Mutating a minibinder against a chemoreceptor zinc-binding domain

The target is a chemoreceptor zinc-binding domain-containing protein from Lampropedia hyalina, possibly just one domain of it. Its site is a mostly helical surface formed by two stretches, one near each end of the chain. The binder, a 63-residue miniprotein, meets it with two helices and an N-terminal loop.

Target sequence: MAGKAFFLQRMNEHIRYLNRINASLDNEGDFCGSSHTECKLGAWIYGEGSVLIEECGEEAKAIFEKLKVEHQAFHEISHKALEFSSAGDNKAAQLQNTAMHKLSNQLIQLLMKLEDATVHCEAGQ

Starting binder: KALTKEDIKKLDKLYDKMREIAKELEDFLKKTPEDDEEAYKKIKEKLRKKRNKVLKEINEIMQ

The predicted pose of the binder on its target:
Amino acid sequence: MAGKAFFLQRMNEHIRYLNRINASLDNEGDFCGSSHTECKLGAWIYGEGSVLIEECGEEAKAIFEKLKVEHQAFHEISHKALEFSSAGDNKAAQLQNTAMHKLSNQLIQLLMKLEDATVHCEAGQ
Amino acid sequence: KALTKEDIKKLDKLYDKMREIAKELEDFLKKTPEDDEEAYKKIKEKLRKKRNKVLKEINEIMQ
Repeated sequence: MAGKAFFLQRMNEHIRYLNRINASLDNEGDFCGSSHTECKLGAWIYGEGSVLIEECGEEAKAIFEKLKVEHQAFHEISHKALEFSSAGDNKAAQLQNTAMHKLSNQLIQLLMKLEDATVHCEAGQ
Repeated sequence: KALTKEDIKKLDKLYDKMREIAKELEDFLKKTPEDDEEAYKKIKEKLRKKRNKVLKEINEIMQ
């Protein structure tokens, strides 16, 4: 049932994205990143999710808004890490990579909190 | 606080555990009748506990 695993699937895709960025930072890949609206999570946040979350209560809406902000910030930091790495500024790239992993942890936590907060409304399907 | 290369290797293993949890739920859903709500509630609570343990370990590295 794809709907019952929706947030875990989005988490899995986020972790894959993170792994591809890390591979590029280690010179073991050529992934250049993507915008925050191009991935499946972003498409949901700015599309169907923004409508469905309105019927899930104030807690779910607050978590959703934090997710939106942190998701965009994650994508922006991932691009900065790649930019510093390609410019040969490995110290700056490492600082961005650390910030990127901390945002990734926040994103994963927000996804799981959102799953818990939407178990009784249609956004959680 | 800066994450070391060792910290990142530990995180990668924990991320793999999170992906295994997602896979376990997907496999369960393929094998289990859609209307078996009790089986779904049991697996959901089991995986939620596993997930929370992994998230706690990730948080400890991030501190």

The structures and binding outcomes here are predictions, with no experimental measurements behind them. Each variant is built from the running best, initially the starting binder, and compared with it. Mutated residues always belong to the binder.

1. In p.Glu34Ile/p.Glu37Gln, two acidic residues are replaced: Glu34 grazes target Lys4 from a loop, and Glu37 in helix 2 forms a salt bridge with it. The model suggests that the pair leaves affinity lower than before. Ile34 makes a backbone hydrogen bond to that lysine, but Gln37 finds no lasting partner. Losing negative charge beside the lysine may outweigh the new bond.

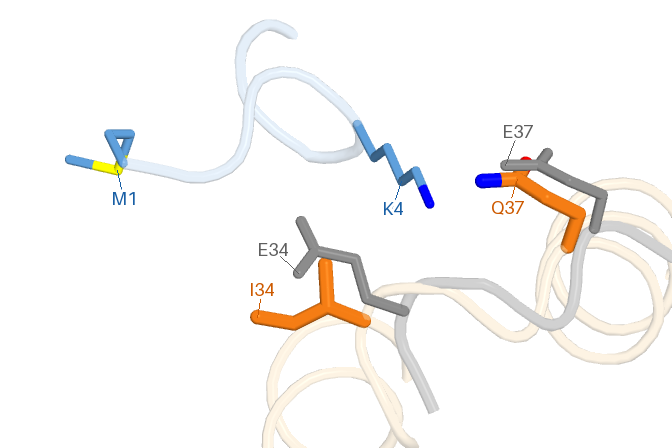
The site of p.Glu34Ile/p.Glu37Gln, with old side chains in gray, new ones in orange, and target Met1 and Lys4 in blue. These views use one predicted model apiece and draw its polar contacts as dashes; a bond that most other predictions lack is treated as absent in the text.

2. The mutation p.Arg48Pro replaces a helix 2 arginine that pairs with target Asp116. Predicted affinity turns out far lower. The binder can no longer be placed reliably, probably because proline both removes the salt bridge and interrupts the helix's backbone hydrogen bonding.

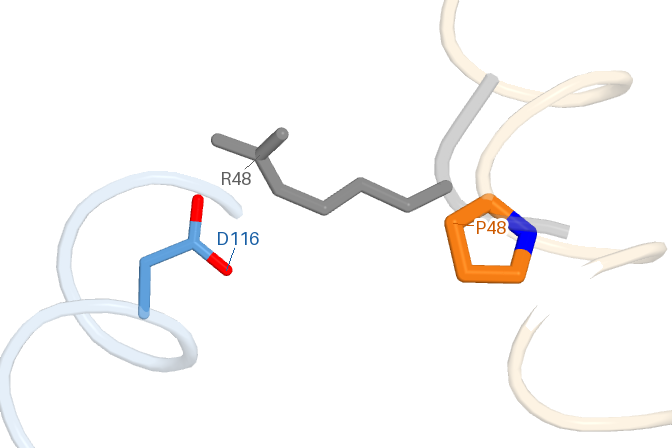
The site of p.Arg48Pro, with target Asp116.

3. In helix 1, p.Ala22Gly/p.Leu25Lys alters two residues resting on target Leu8, with Leu25 also touching target Ala5. The mutant is expected to bind less avidly than the running best. Gly22 only skims target Leu8, while Lys25 keeps that contact and pairs with target Glu115. Binder Arg19, Glu37 and Tyr40 lose interactions, suggesting that a more flexible helix and an added charge unsettle the fit.

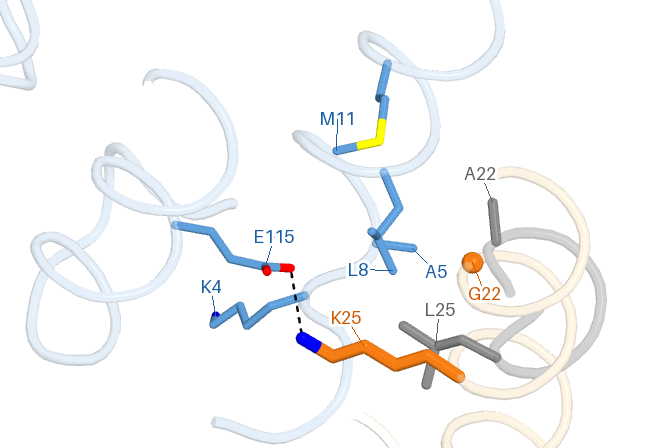
The site of p.Ala22Gly/p.Leu25Lys, with target Lys4, Ala5, Leu8, Met11 and Glu115.

4. The variant p.Ile8Leu/p.Met62Val changes one residue in each helix. Both touch target His101, and Met62 also meets target Lys102 and Asn105. Relative to the running best, it is predicted to bind better and is carried forward. The new residues keep those partners, while binder Met18 and Leu55 gain packing against target Ile15 and Ile108, respectively. Better nonpolar seating may offset two hydrogen bonds lost elsewhere, though neither mutation can be credited alone.

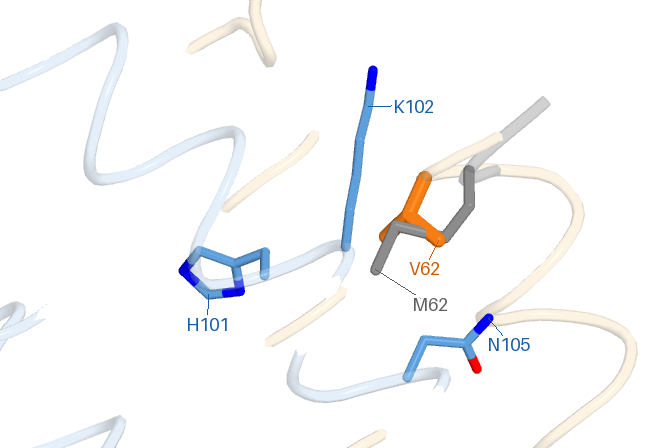
The site of p.Met62Val, with target His101, Lys102 and Asn105.

5. A change is made in helix 1: p.Arg19Phe. The arginine lies against target Asn12 and Ile15, close to the positive charge of target Arg16. The computed outcome is an improvement, and the mutation is kept. Phe19 packs against all three residues, so it likely relieves charge repulsion while supplying a broad nonpolar face.

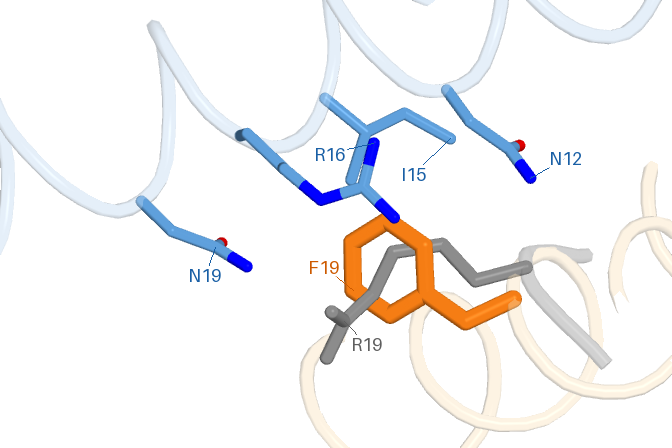
The site of p.Arg19Phe, with target Asn12, Ile15, Arg16 and Asn19.

6. With p.Tyr15His, helix 1 exchanges a tyrosine that touches target Ile15, Leu18 and His101 and hydrogen-bonds to the last. The model leaves affinity about where it was, so tyrosine stays. His15 retains the contact with target Ile15 and hydrogen-bonds to target Asn19, perhaps a fair trade at an undemanding position.

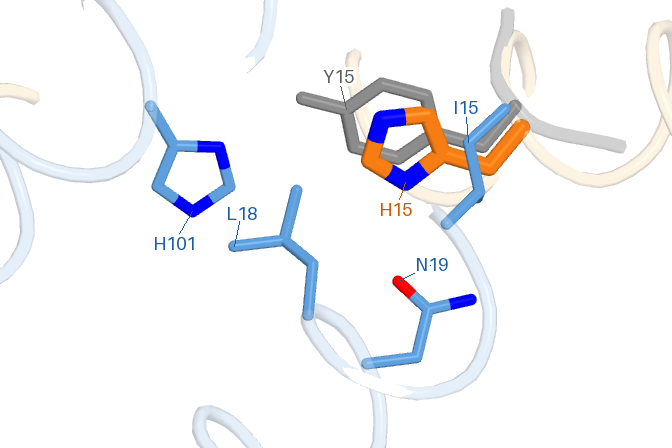
The site of p.Tyr15His, with target Ile15, Leu18, Asn19 and His101.

7. The variant p.Leu11Tyr/p.Leu25Arg replaces two helix 1 leucines, the first against target His101 and the second against target Ala5 and Leu8. Computed affinity turns out far lower, and no dependable binding arrangement emerges. Position 25 may prefer a nonpolar side chain to either arginine or lysine, but tyrosine's bulk at position 11 could also be responsible.

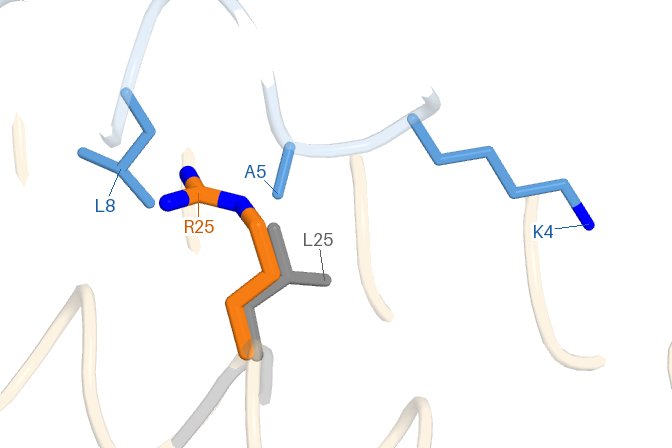
The p.Leu25Arg mutation laid onto the earlier design's pose, with target Lys4, Ala5 and Leu8.

8. In p.Glu26Ile/p.Val62Phe, the original glutamate grazes target Gln9, and the valine sits against target His101, Lys102 and Asn105. This mutant is expected to bind less avidly than the running best. Ile26 makes only glancing contacts, Phe62 loses target Asn105, and binder Arg48 loses a salt bridge to target Glu115. The rigid ring may fit poorly at the end of helix 2, although its effect is not isolated.

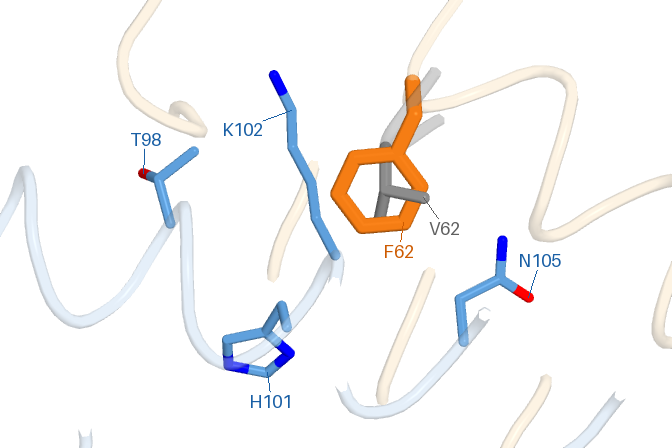
The site of p.Val62Phe, with target Thr98, His101, Lys102 and Asn105.

9. The mutation p.Ile21Val shortens a helix 1 residue that just reaches target Leu8. It is predicted to bind about as well as the running best and is not adopted. Val21 sits more fully against that leucine, but the exchange of similar branched side chains is probably too modest to matter.

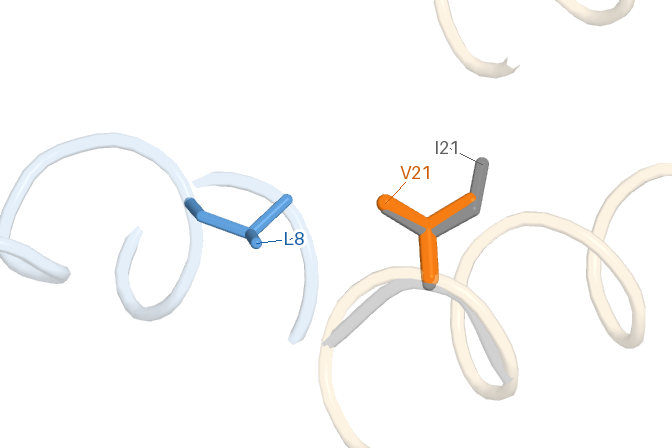
The site of p.Ile21Val, with target Leu8.

10. The N-terminal loop receives p.Leu3Glu. Leu3 rests on target Thr98 and His101, with a backbone hydrogen bond to the threonine. The predicted outcome is a steep decline, with no trustworthy placement of the binder. Leucine plausibly fastens the loop by burying nonpolar surface, whereas glutamate is costly to remove from water.

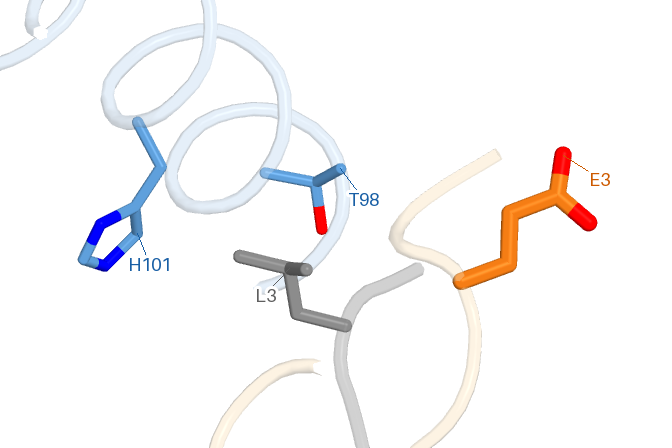
The site of p.Leu3Glu, with target Thr98 and His101.

11. With p.Phe19Ala, a methyl group replaces the side chain covering target Asn12, Ile15 and Arg16. The model suggests lower affinity than before. Ala19 merely brushes target Asn12, which implies that phenylalanine contributes useful packing beyond simply being uncharged.

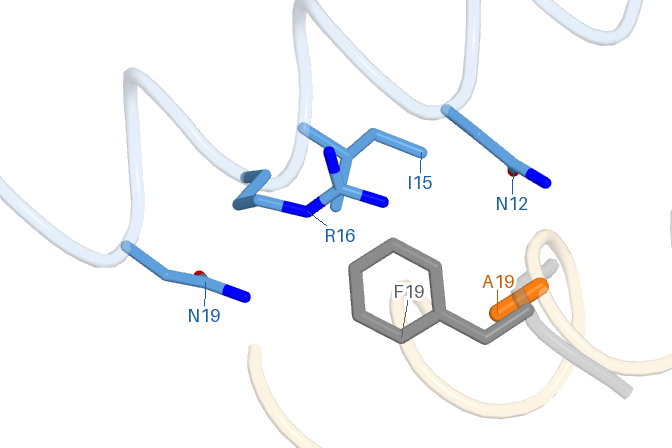
The site of p.Phe19Ala, with target Asn12, Ile15, Arg16 and Asn19.

12. The variant p.Ala2Val/p.Glu26Ile changes two lightly engaged residues: Ala2 near target Leu95 and Thr98, and Glu26 near target Gln9. Predicted affinity turns out higher, and both mutations are carried forward. Val2 settles against target Leu95 and binder Lys1 gains a backbone hydrogen bond to target Thr98, although a few contacts elsewhere lapse. Ile26 only skims target Ala5, Leu8 and Gln9. A better-secured loop is a plausible reason, but neither mutation is tested alone.

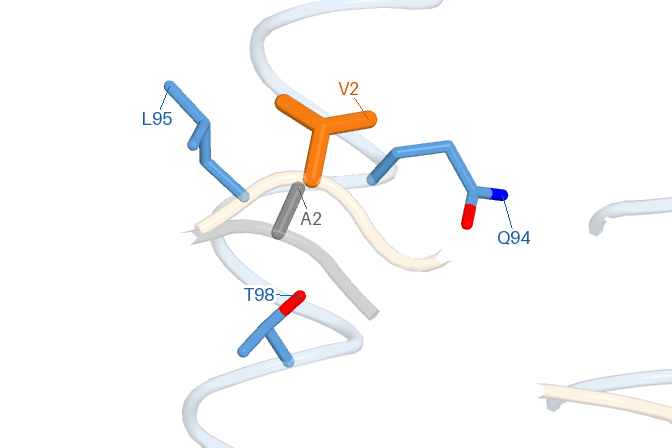
The site of p.Ala2Val, with target Gln94, Leu95 and Thr98.

13. The mutation p.Tyr15Ala removes the ring that contacts target Ile15, Leu18 and His101. By prediction, the mutant should bind much as the running best does, and tyrosine stays. Ala15 scarcely reaches target Ile15 and Asn19. The contacts do not explain why so much can be lost so cheaply, though the result agrees with the tolerance of histidine here.

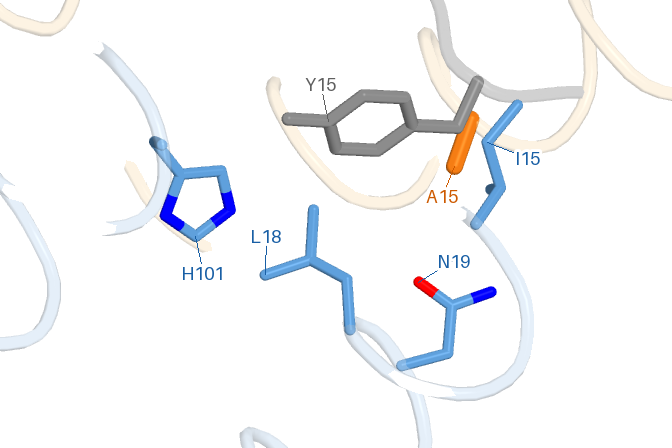
The site of p.Tyr15Ala, with target Ile15, Leu18, Asn19 and His101.

14. In helix 2, p.Lys44Arg replaces a lysine that forms a salt bridge with target Asp116. Relative to the running best, modelled binding is about the same, so lysine remains. Arg44 makes the same bridge, suggesting that either positive side chain serves.

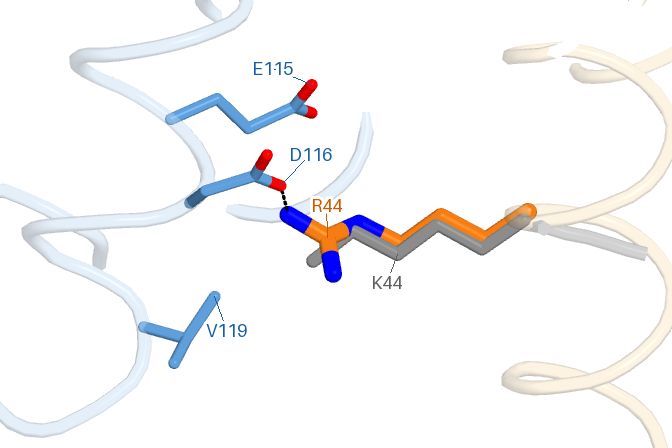
The site of p.Lys44Arg, with target Glu115, Asp116 and Val119.

15. Two changes are made together: p.Leu29Tyr/p.Leu55Ala. Leu29 in helix 1 touches target Lys4, while Leu55 in helix 2 meets target Asn105 and Ile108. The computed outcome is essentially no change, and the pair is not kept. Tyr29 spreads across target Lys4, Ala5 and Leu8, whereas Ala55 has only faint contacts. A gain may cancel a loss, or both mutations may be nearly neutral.

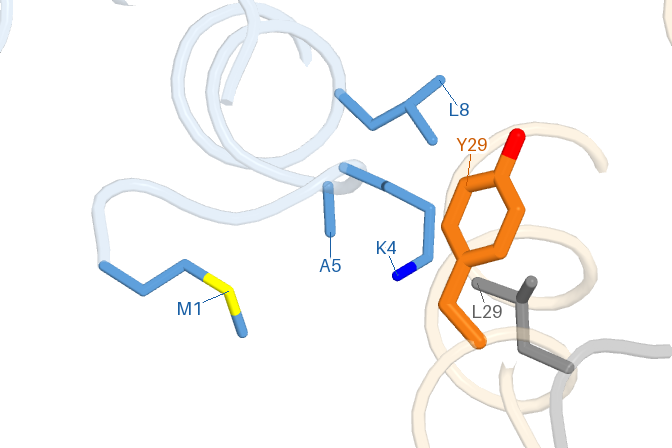
The site of p.Leu29Tyr, with target Met1, Lys4, Ala5 and Leu8.

16. Near the binder's C-terminus, p.Val62Arg replaces a valine that now rests on target Lys102. The model puts affinity far lower than before and finds no convincing bound arrangement. A long, positive side chain would probably repel that lysine and might crowd the neighboring surface.

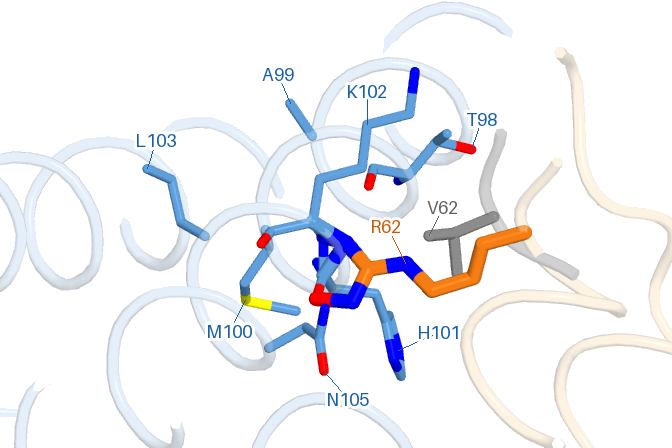
The site of p.Val62Arg, with target residues including Thr98, His101, Lys102 and Asn105.

17. The mutation p.Tyr40Leu replaces a helix 2 ring lying against target Lys4. Predicted affinity turns out about unchanged, so tyrosine is retained. Leu40 touches the same lysine, whose hydrocarbon stem apparently accepts either an aromatic or an aliphatic neighbor.

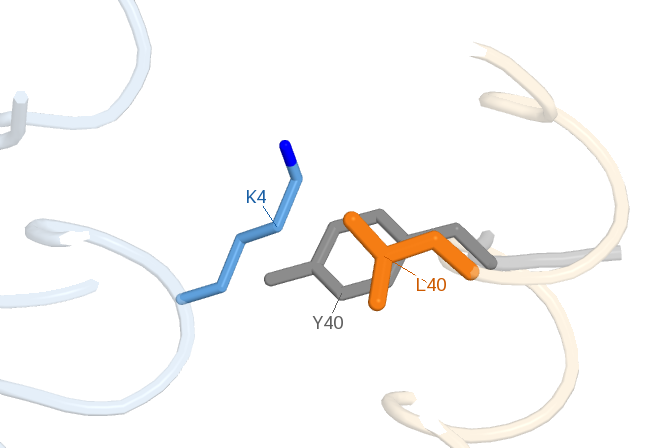
The site of p.Tyr40Leu, with target Lys4.

The best design overall is variant 12, carrying p.Ala2Val/p.Ile8Leu/p.Arg19Phe/p.Glu26Ile/p.Met62Val. It is predicted to bind far better than the starting binder, with a confidently modelled interface.

Final binder: KVLTKEDLKKLDKLYDKMFEIAKELIDFLKKTPEDDEEAYKKIKEKLRKKRNKVLKEINEIVQ

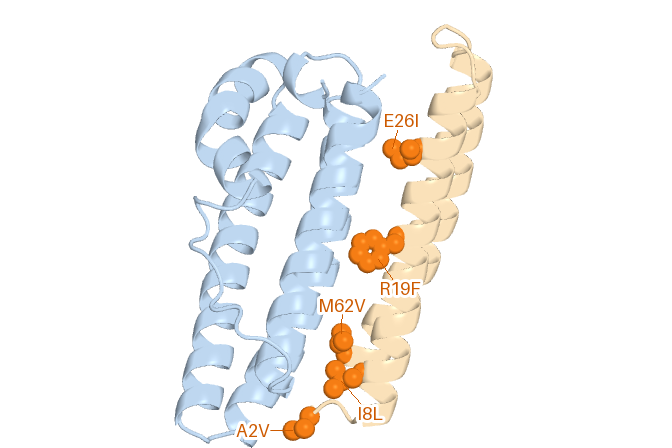
The final complex, with the target in pale blue, the binder in pale orange, and side chains that differ from the start as orange spheres.

Against this target, the predictions favor well-fitted nonpolar side chains. The clearest cases are binder Leu3, against target Thr98 and His101, and binder Phe19, across target Asn12, Ile15 and Arg16. Binder position 62, beside target Lys102, appears to suit a compact, uncharged residue such as valine. Paired mutations lend less certain support to binder Val2 on target Leu95, binder Leu11 on target His101, and binder Ala22 and Leu25 on target Leu8.

Around this packing, the predictions favor keeping complementary charges: binder Glu37 by target Lys4, and positive residues at binder positions 44 and 48 by target Asp116. Binder positions 21, 40 and 44 tolerate the substitutions tried, as does position 15 despite its extensive contacts. The changes to avoid in the binder are negative charge at position 3, arginine at 19 or 62, alanine at 19, proline at 48 and, more tentatively, positive charge at 25 or a bulky ring at 62.